# Fitting a minibinder to the RelE toxin

A patch of isoleucine and phenylalanine side chains lay at the centre of the surface covered on the addiction module toxin RelE from Pandoraea, where a helix ran out into a loop. Charged residues flanked it, and a neighbouring strand offered its backbone for hydrogen bonds. A 79-residue minibinder laid its strands across this surface.

Target sequence: MNYRRIQWTVEAAGERKRILRDIAERDGNAVRRLNQLFRKSVDRLEIFPEFGPQGDIPGTRHLTVHKNYRVIYKVEEEYVEVLAVHHVRRQDIPMS

Starting binder sequence: QPLEERPPFALVRREGDTAILYWRLDGRVSQARINAAAFEAILGALRVDQNSDDQYVFEPRSSENLRRAVERALRVNAQ

Co-folded model of the target and the binder:
């Protein structure tokens, strides 16, 4: 069985970088943990590309990486393409 | 790391009253739809590493731990 490799669009990669940068201003250890969580979670799609439920946009699926972050992706014949990273708002909870 | 050499893992995606169990064990990739009782058996046997939005990631202690958990869950599912 040929596993699909992961590709990130420029937009999705940029959003991931922005999220990590915003967190780095508050907690450097959280940056490291979240970055590893993004990679670990998305790498599982190489094996199980259909793990994420289908999204509202036809042809897309979503994967929850963290309670606050969701990856939007699509499954292509030879790769999984990460299209976006969305912040999932849980309520306006103060950060401190 | 090559995918065939990664440690064992299991995933569950809940879909209403049932779920889909995904697991990789001994280089073999498998999946099965399971009922609620079988999912509860998985929860009792494997350490939850992460869960959100009906998506569960499990971190087995070993291949044997995963094998036994999956076998029990599939037996429960067949009842």

All structures and outcomes here came from a model's predictions rather than measurements, and real binding may differ. Each trial mutated the binder and was compared with the best design so far, initially the starting sequence.

## The aromatic patch and its adjoining loop

Trial 1 combined R6→Y with R13→N and was predicted to be damaging. The binder's R6, in a loop, had formed a salt bridge with target E46. Its R13, on strand 1, had hydrogen-bonded to the backbone of target E50 and F51 and rested against F51 and P53, despite the like charge of target R61 nearby. The variant could not be placed reliably, and the effects of the two mutations could not be separated.

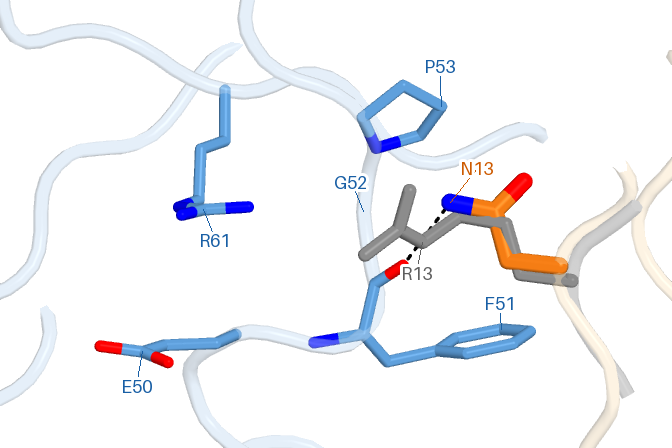
R13→N, with the old side chain in gray, the new one in orange, and target E50, F51, G52, P53 and R61 in blue. Each close-up shows one of several predicted models, with close polar atoms joined by dashes; some don't hold up in repeat predictions, and the text doesn't count them.

In trial 2, Y22→I and S52→L were together predicted to be damaging. On binder strand 2, the Y22 ring had met target F48 and F51, while S52 on strand 4 lay against target T64. Losing aromatic packing was a plausible cost, but the variant's position was too uncertain to confirm it.

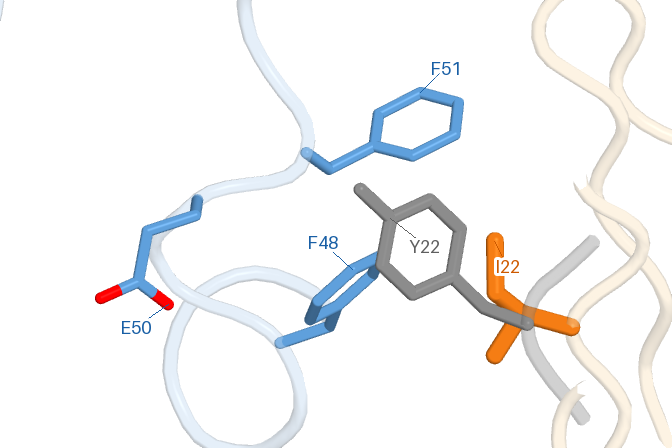
Y22→I beside target F48, E50 and F51.

F9→I, in trial 3, was predicted to be advantageous. The phenylalanine on binder strand 1 had touched target R44, I47 and F48, whereas isoleucine reached only F48. Binder Y22 gained contact with target E50, and binder Q50 traded hydrogen bonds to the backbone of target T64 and V65 for bonding to R44. Reduced packing did not explain the gain, though these adjustments may have contributed. The I9 variant became the best design so far.

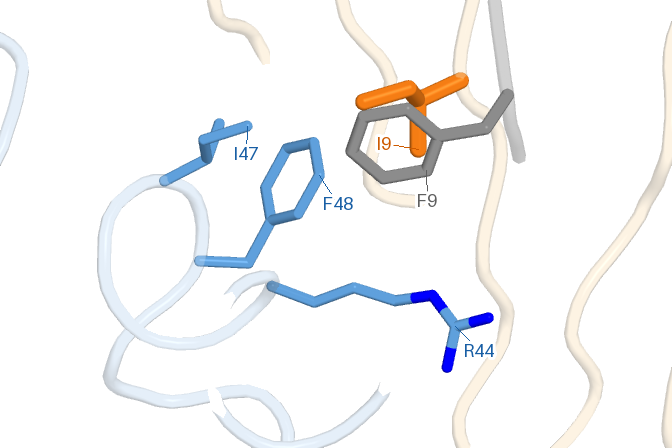
F9→I among target R44, I47 and F48.

Trial 4 made R13→Y, which was predicted to be severely damaging. Tyrosine still lay against target F51 and P53, but lost arginine's contact with target G52 and its hydrogen bonds to the E50 and F51 backbone. Binder R24 gained contact with target I47. A ring apparently could not replace the hydrogen-bond donors at the tip of arginine's long, flexible chain.

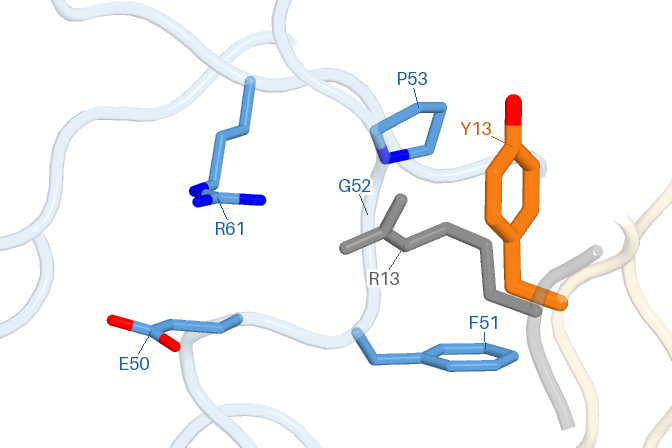
R13→Y at the target loop carrying E50, F51, G52 and P53.

In trial 5, R13→I was predicted to be highly damaging. No dependable arrangement of the complex emerged, so there were no new contacts to read. Isoleucine is short, branched and nonpolar, and its side chain could not have supplied arginine's hydrogen bonds to the target loop.

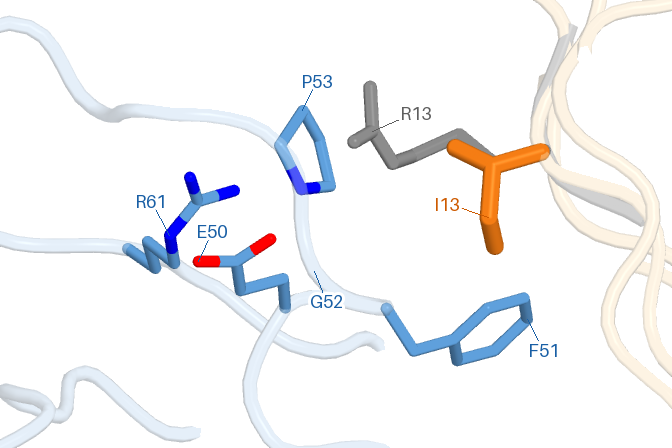
R13→I, laid onto the earlier design's pose, near target E50, F51, P53 and R61.

## The target strand and the central contacts

Trial 6 paired S52→E with Q55→Y, a combination predicted to be strongly damaging. Binder S52 had only grazed target T64, whereas glutamate met both T64 and H66. On binder strand 5, tyrosine kept glutamine's contact with target F51 and its hydrogen bond to the T64 backbone, adding packing against L63 and T64. Binder E59 gained salt bridges to target K40 and R44, but binder L11, Y22 and D49 lost contact with target R44, E50 and K40, respectively. The larger side chains may have gained local contacts at the expense of the wider fit.

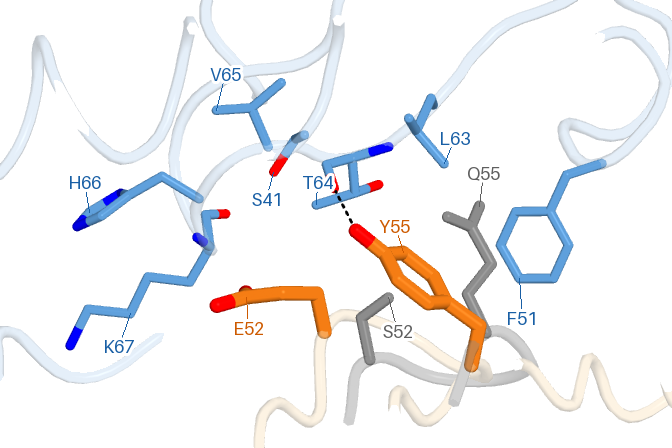
Q55→Y and S52→E alongside target F51, L63, T64 and H66.

R6→I with L11→G, in trial 7, was predicted to be very damaging. Binder position 6 only brushed target Y3 with either side chain. On strand 1, however, L11 had nestled among target R44, F48 and F51, and glycine scarcely reached the rings. Binder I9 and R24 gained contact with target I47. A gap at the centre of the interface seemed the likelier cause, although neither mutation was isolated.

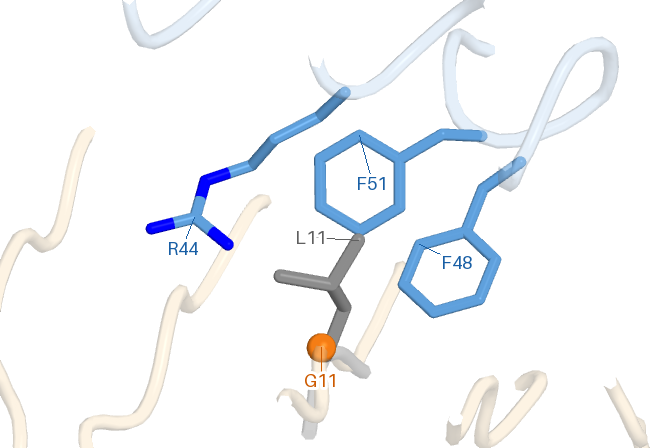
L11→G facing target R44, F48 and F51.

Trial 8 introduced V12→N and S30→Y and was predicted to be damaging. Binder position 12 stayed at the fringe of target F51, while position 30 lost its faint contact with target F48. Target Y3 gained packing from binder L3 but lost a hydrogen bond from binder R24. These peripheral changes gave no clear explanation, and the I9 design remained the best so far.

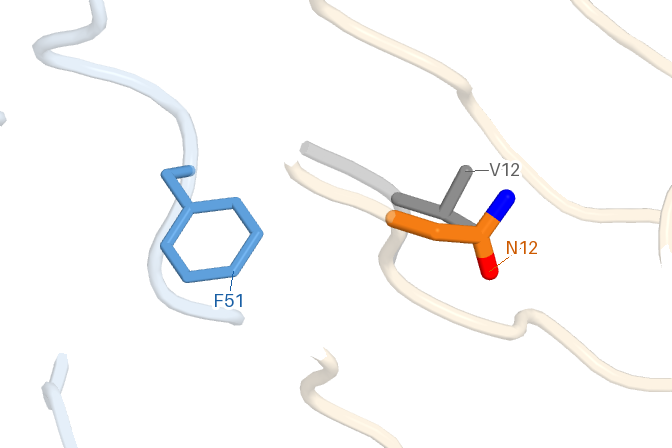
V12→N near target F51.

## The helix end and the hydrophobic rim

For trial 9, V29→P was predicted to be advantageous. Proline on binder strand 3 kept valine's contacts with target I47 and F48 and also reached target M1. Binder R24 settled against target I47, and binder D53 formed a salt bridge with target R70, while binder Y22 and Q50 lost their respective packing with target E50 and bond to target R44. Proline's compact ring restricts the backbone and may have steadied this rim. P29 was carried forward with I9.

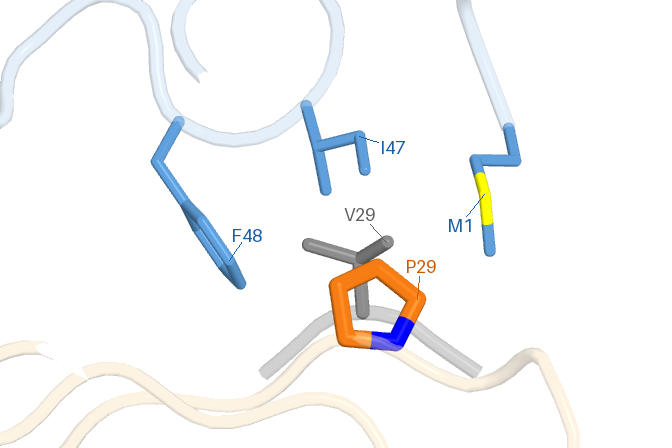
V29→P next to target M1, I47 and F48.

Trial 10, L11→D, was predicted to be severely damaging. Aspartate still touched target R44 and F51 and even formed a salt bridge with R44, but it lost leucine's contact with F48. Among other shifts, binder R13 lost its bond to the target E50 backbone and binder V57 left target R44. The salt bridge probably could not repay the cost of stripping water from a charge beside aromatic rings.

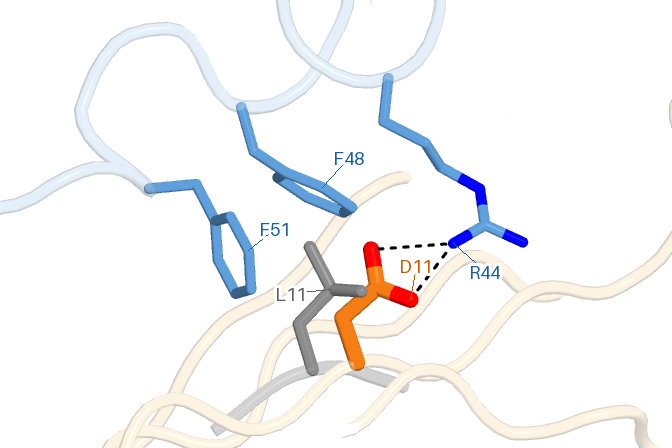
L11→D among target R44, F48 and F51.

Together, R6→Y and R24→E were predicted to be damaging in trial 11. Binder position 6 lost its glancing contact with target Y3, while glutamate at position 24 on strand 2 lay against target I47 as arginine had. Farther away, binder Q55 lost a hydrogen bond to target T64. A carboxylate may have suited the nonpolar rim poorly, but the contacts did not single out either mutation.

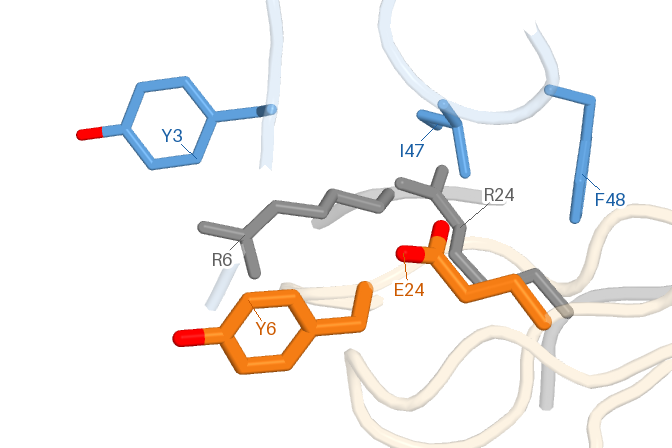
R24→E and R6→Y with target Y3, I47 and F48.

In trial 12, P29→M was predicted to be highly damaging. Methionine kept the contacts with target I47 and F48 and touched Y3 in place of M1. Across the interface, binder Q55 lost its hydrogen bonding to target T64, including to the backbone. A long, flexible side chain here may have seated the binder less well than compact proline.

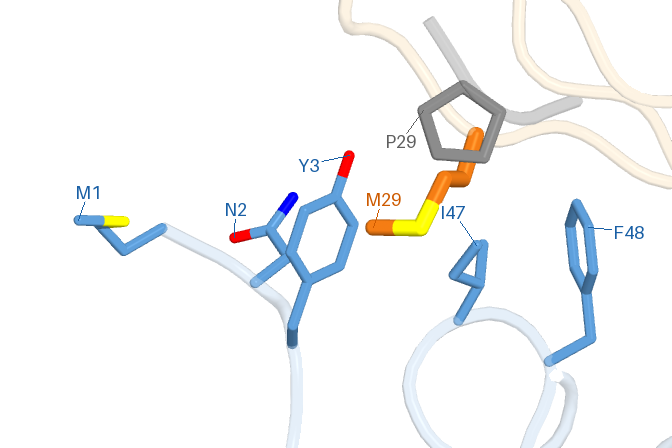
P29→M beside target M1, Y3, I47 and F48.

## The F51 loop and the facing binder strands

Trial 13 joined V12→I to R13→F and was predicted to be strongly damaging. Binder V12 had made only marginal contact with target F51, whereas R13 had bonded to the loop backbone. The variant's placement was unreliable. Phenylalanine's lack of side-chain donors fitted the earlier results at position 13, though V12→I could also have contributed.

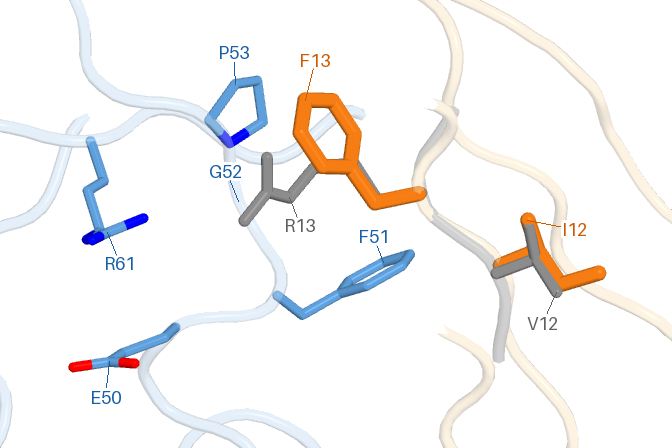
R13→F and V12→I near target E50, F51, P53 and R61.

Y22→K plus D49→R, in trial 14, was predicted to be very damaging. Binder Y22 had contacted target F48 and F51 and hydrogen-bonded to the E50 backbone, but lysine met I47 and F48 instead. On binder strand 4, the D49 salt bridge to target K40 gave way to an arginine near the like-charged target R44. The whole binder shifted: its R6 paired with target E46, its R13 lost the F51 backbone bond and P53 contact, and its P29 left target F48. Both lost aromatic packing and charge repulsion were plausible causes.

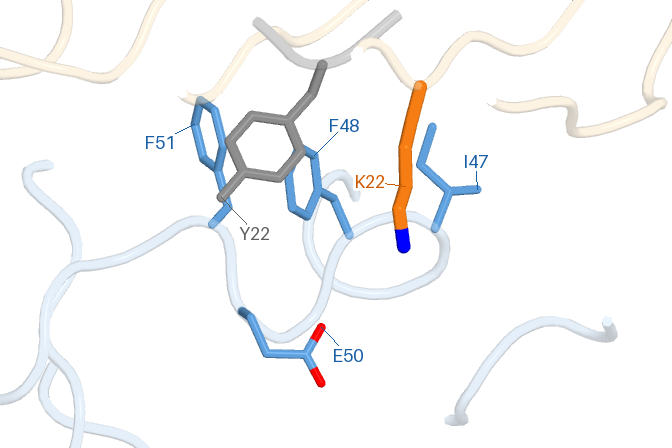
Y22→K facing target I47, F48, E50 and F51.

Trial 15 made R13→A, which was predicted to be damaging. Alanine kept contact with target F51 but gave up P53 and the backbone hydrogen bonds. Binder Q50 gained a bond to the target T64 backbone and binder V57 reached target F51, while binder Q55 lost a bond to T64. The penalty was milder than those of tyrosine and isoleucine in the earlier background, perhaps because a small side chain removed the bonds without adding awkward bulk.

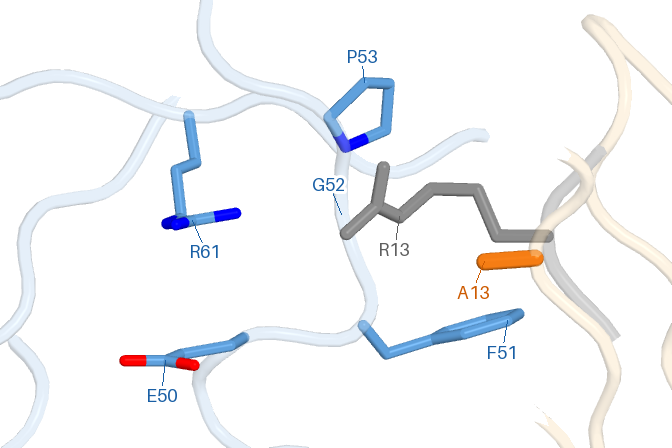
R13→A beside target E50, F51, G52 and P53.

In trial 16, L11→V and W23→I were predicted to be severely damaging as a pair. Valine retained contact with target R44 and F51 but fell short of F48, which binder position 23 merely skimmed before and after. Binder D53 lost its salt bridge to target R70, and binder Q55 lost a bond to target T64. Like glycine and aspartate, valine suggested that leucine's reach to F48 mattered, although removing the large tryptophan might also have disturbed the binder's own packing.

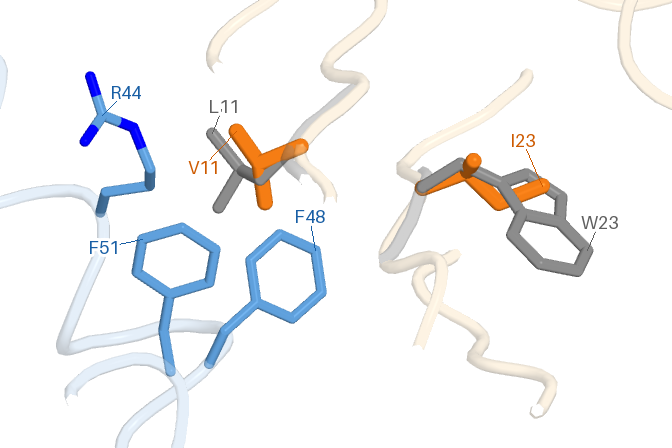
L11→V and W23→I with target R44, F48 and F51.

R13→V, the mutation in trial 17, was predicted to be highly damaging. The complex was too uncertain for its contacts to be interpreted. Like isoleucine, valine branches close to the backbone, and it presumably lacked both the reach and the polar tip that arginine had brought to the target loop.

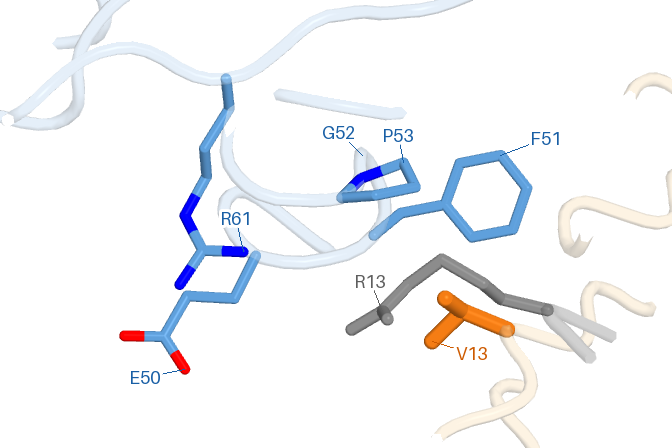
R13→V near target E50, F51, P53 and R61.

Trial 18 combined I9→F with R24→F and was predicted to be advantageous. Restoring binder F9 extended its contact from target F48 alone to R44 and I47 as well. Binder F24 kept arginine's contact with target I47 and added F48, while binder L3 settled against target M1, Y3 and I47. The rings probably covered the hydrophobic patch more fully, and both were kept. Neither could be credited alone, especially since isoleucine had been preferred at position 9 in the starting background.

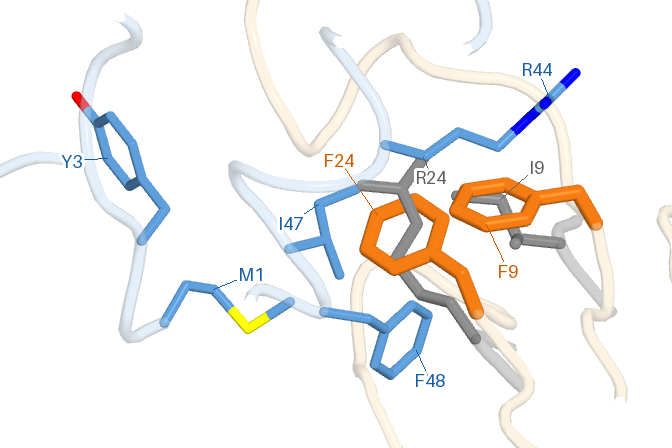
R24→F and I9→F around target M1, Y3, R44, I47 and F48.

## The interface as a whole

The design from trial 18 was the best overall and was predicted to be a large improvement on the start. With position 9 back to phenylalanine, it differed only by R24→F and V29→P.

Final binder sequence: QPLEERPPFALVRREGDTAILYWFLDGRPSQARINAAAFEAILGALRVDQNSDDQYVFEPRSSENLRRAVERALRVNAQ

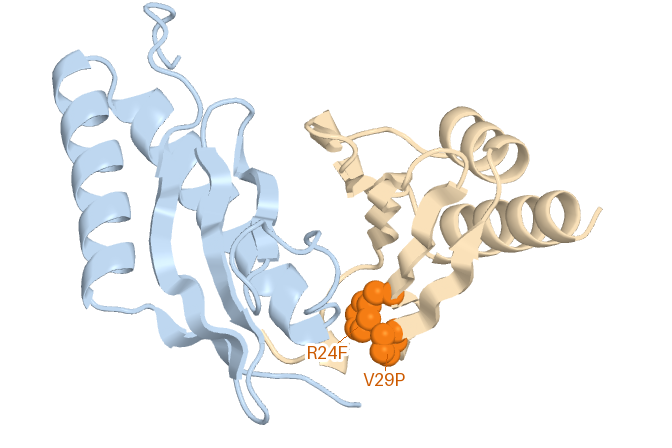
The whole final complex, with the target in pale blue, the binder in pale orange, and the side chains from R24→F and V29→P as orange spheres.

The predictions favored broad nonpolar cover over target I47, F48 and F51. In the binder, this meant leucine at 11, compact proline at 29 and, with support only from paired mutations, aromatic rings at 22 and 24. Position 9 accommodated isoleucine or phenylalanine, apparently depending on its neighbours. At position 13, arginine, which bonded to the target E50 and F51 backbone, was preferred to every replacement tried.

Around this centre, the favored design used polar side chains. Binder Q50 and Q55 bonded to the target strand backbone around T64, while binder R6 paired with target E46, D53 with target R70, and E59 with target K40 and R44, though none was tested alone. The predictions argued against shortening or charging binder position 11, putting branched or aromatic residues at 13, and placing a long side chain at 29. They also disfavored enlarging 52 and 55 together, or placing positive charges at both 22 and 49.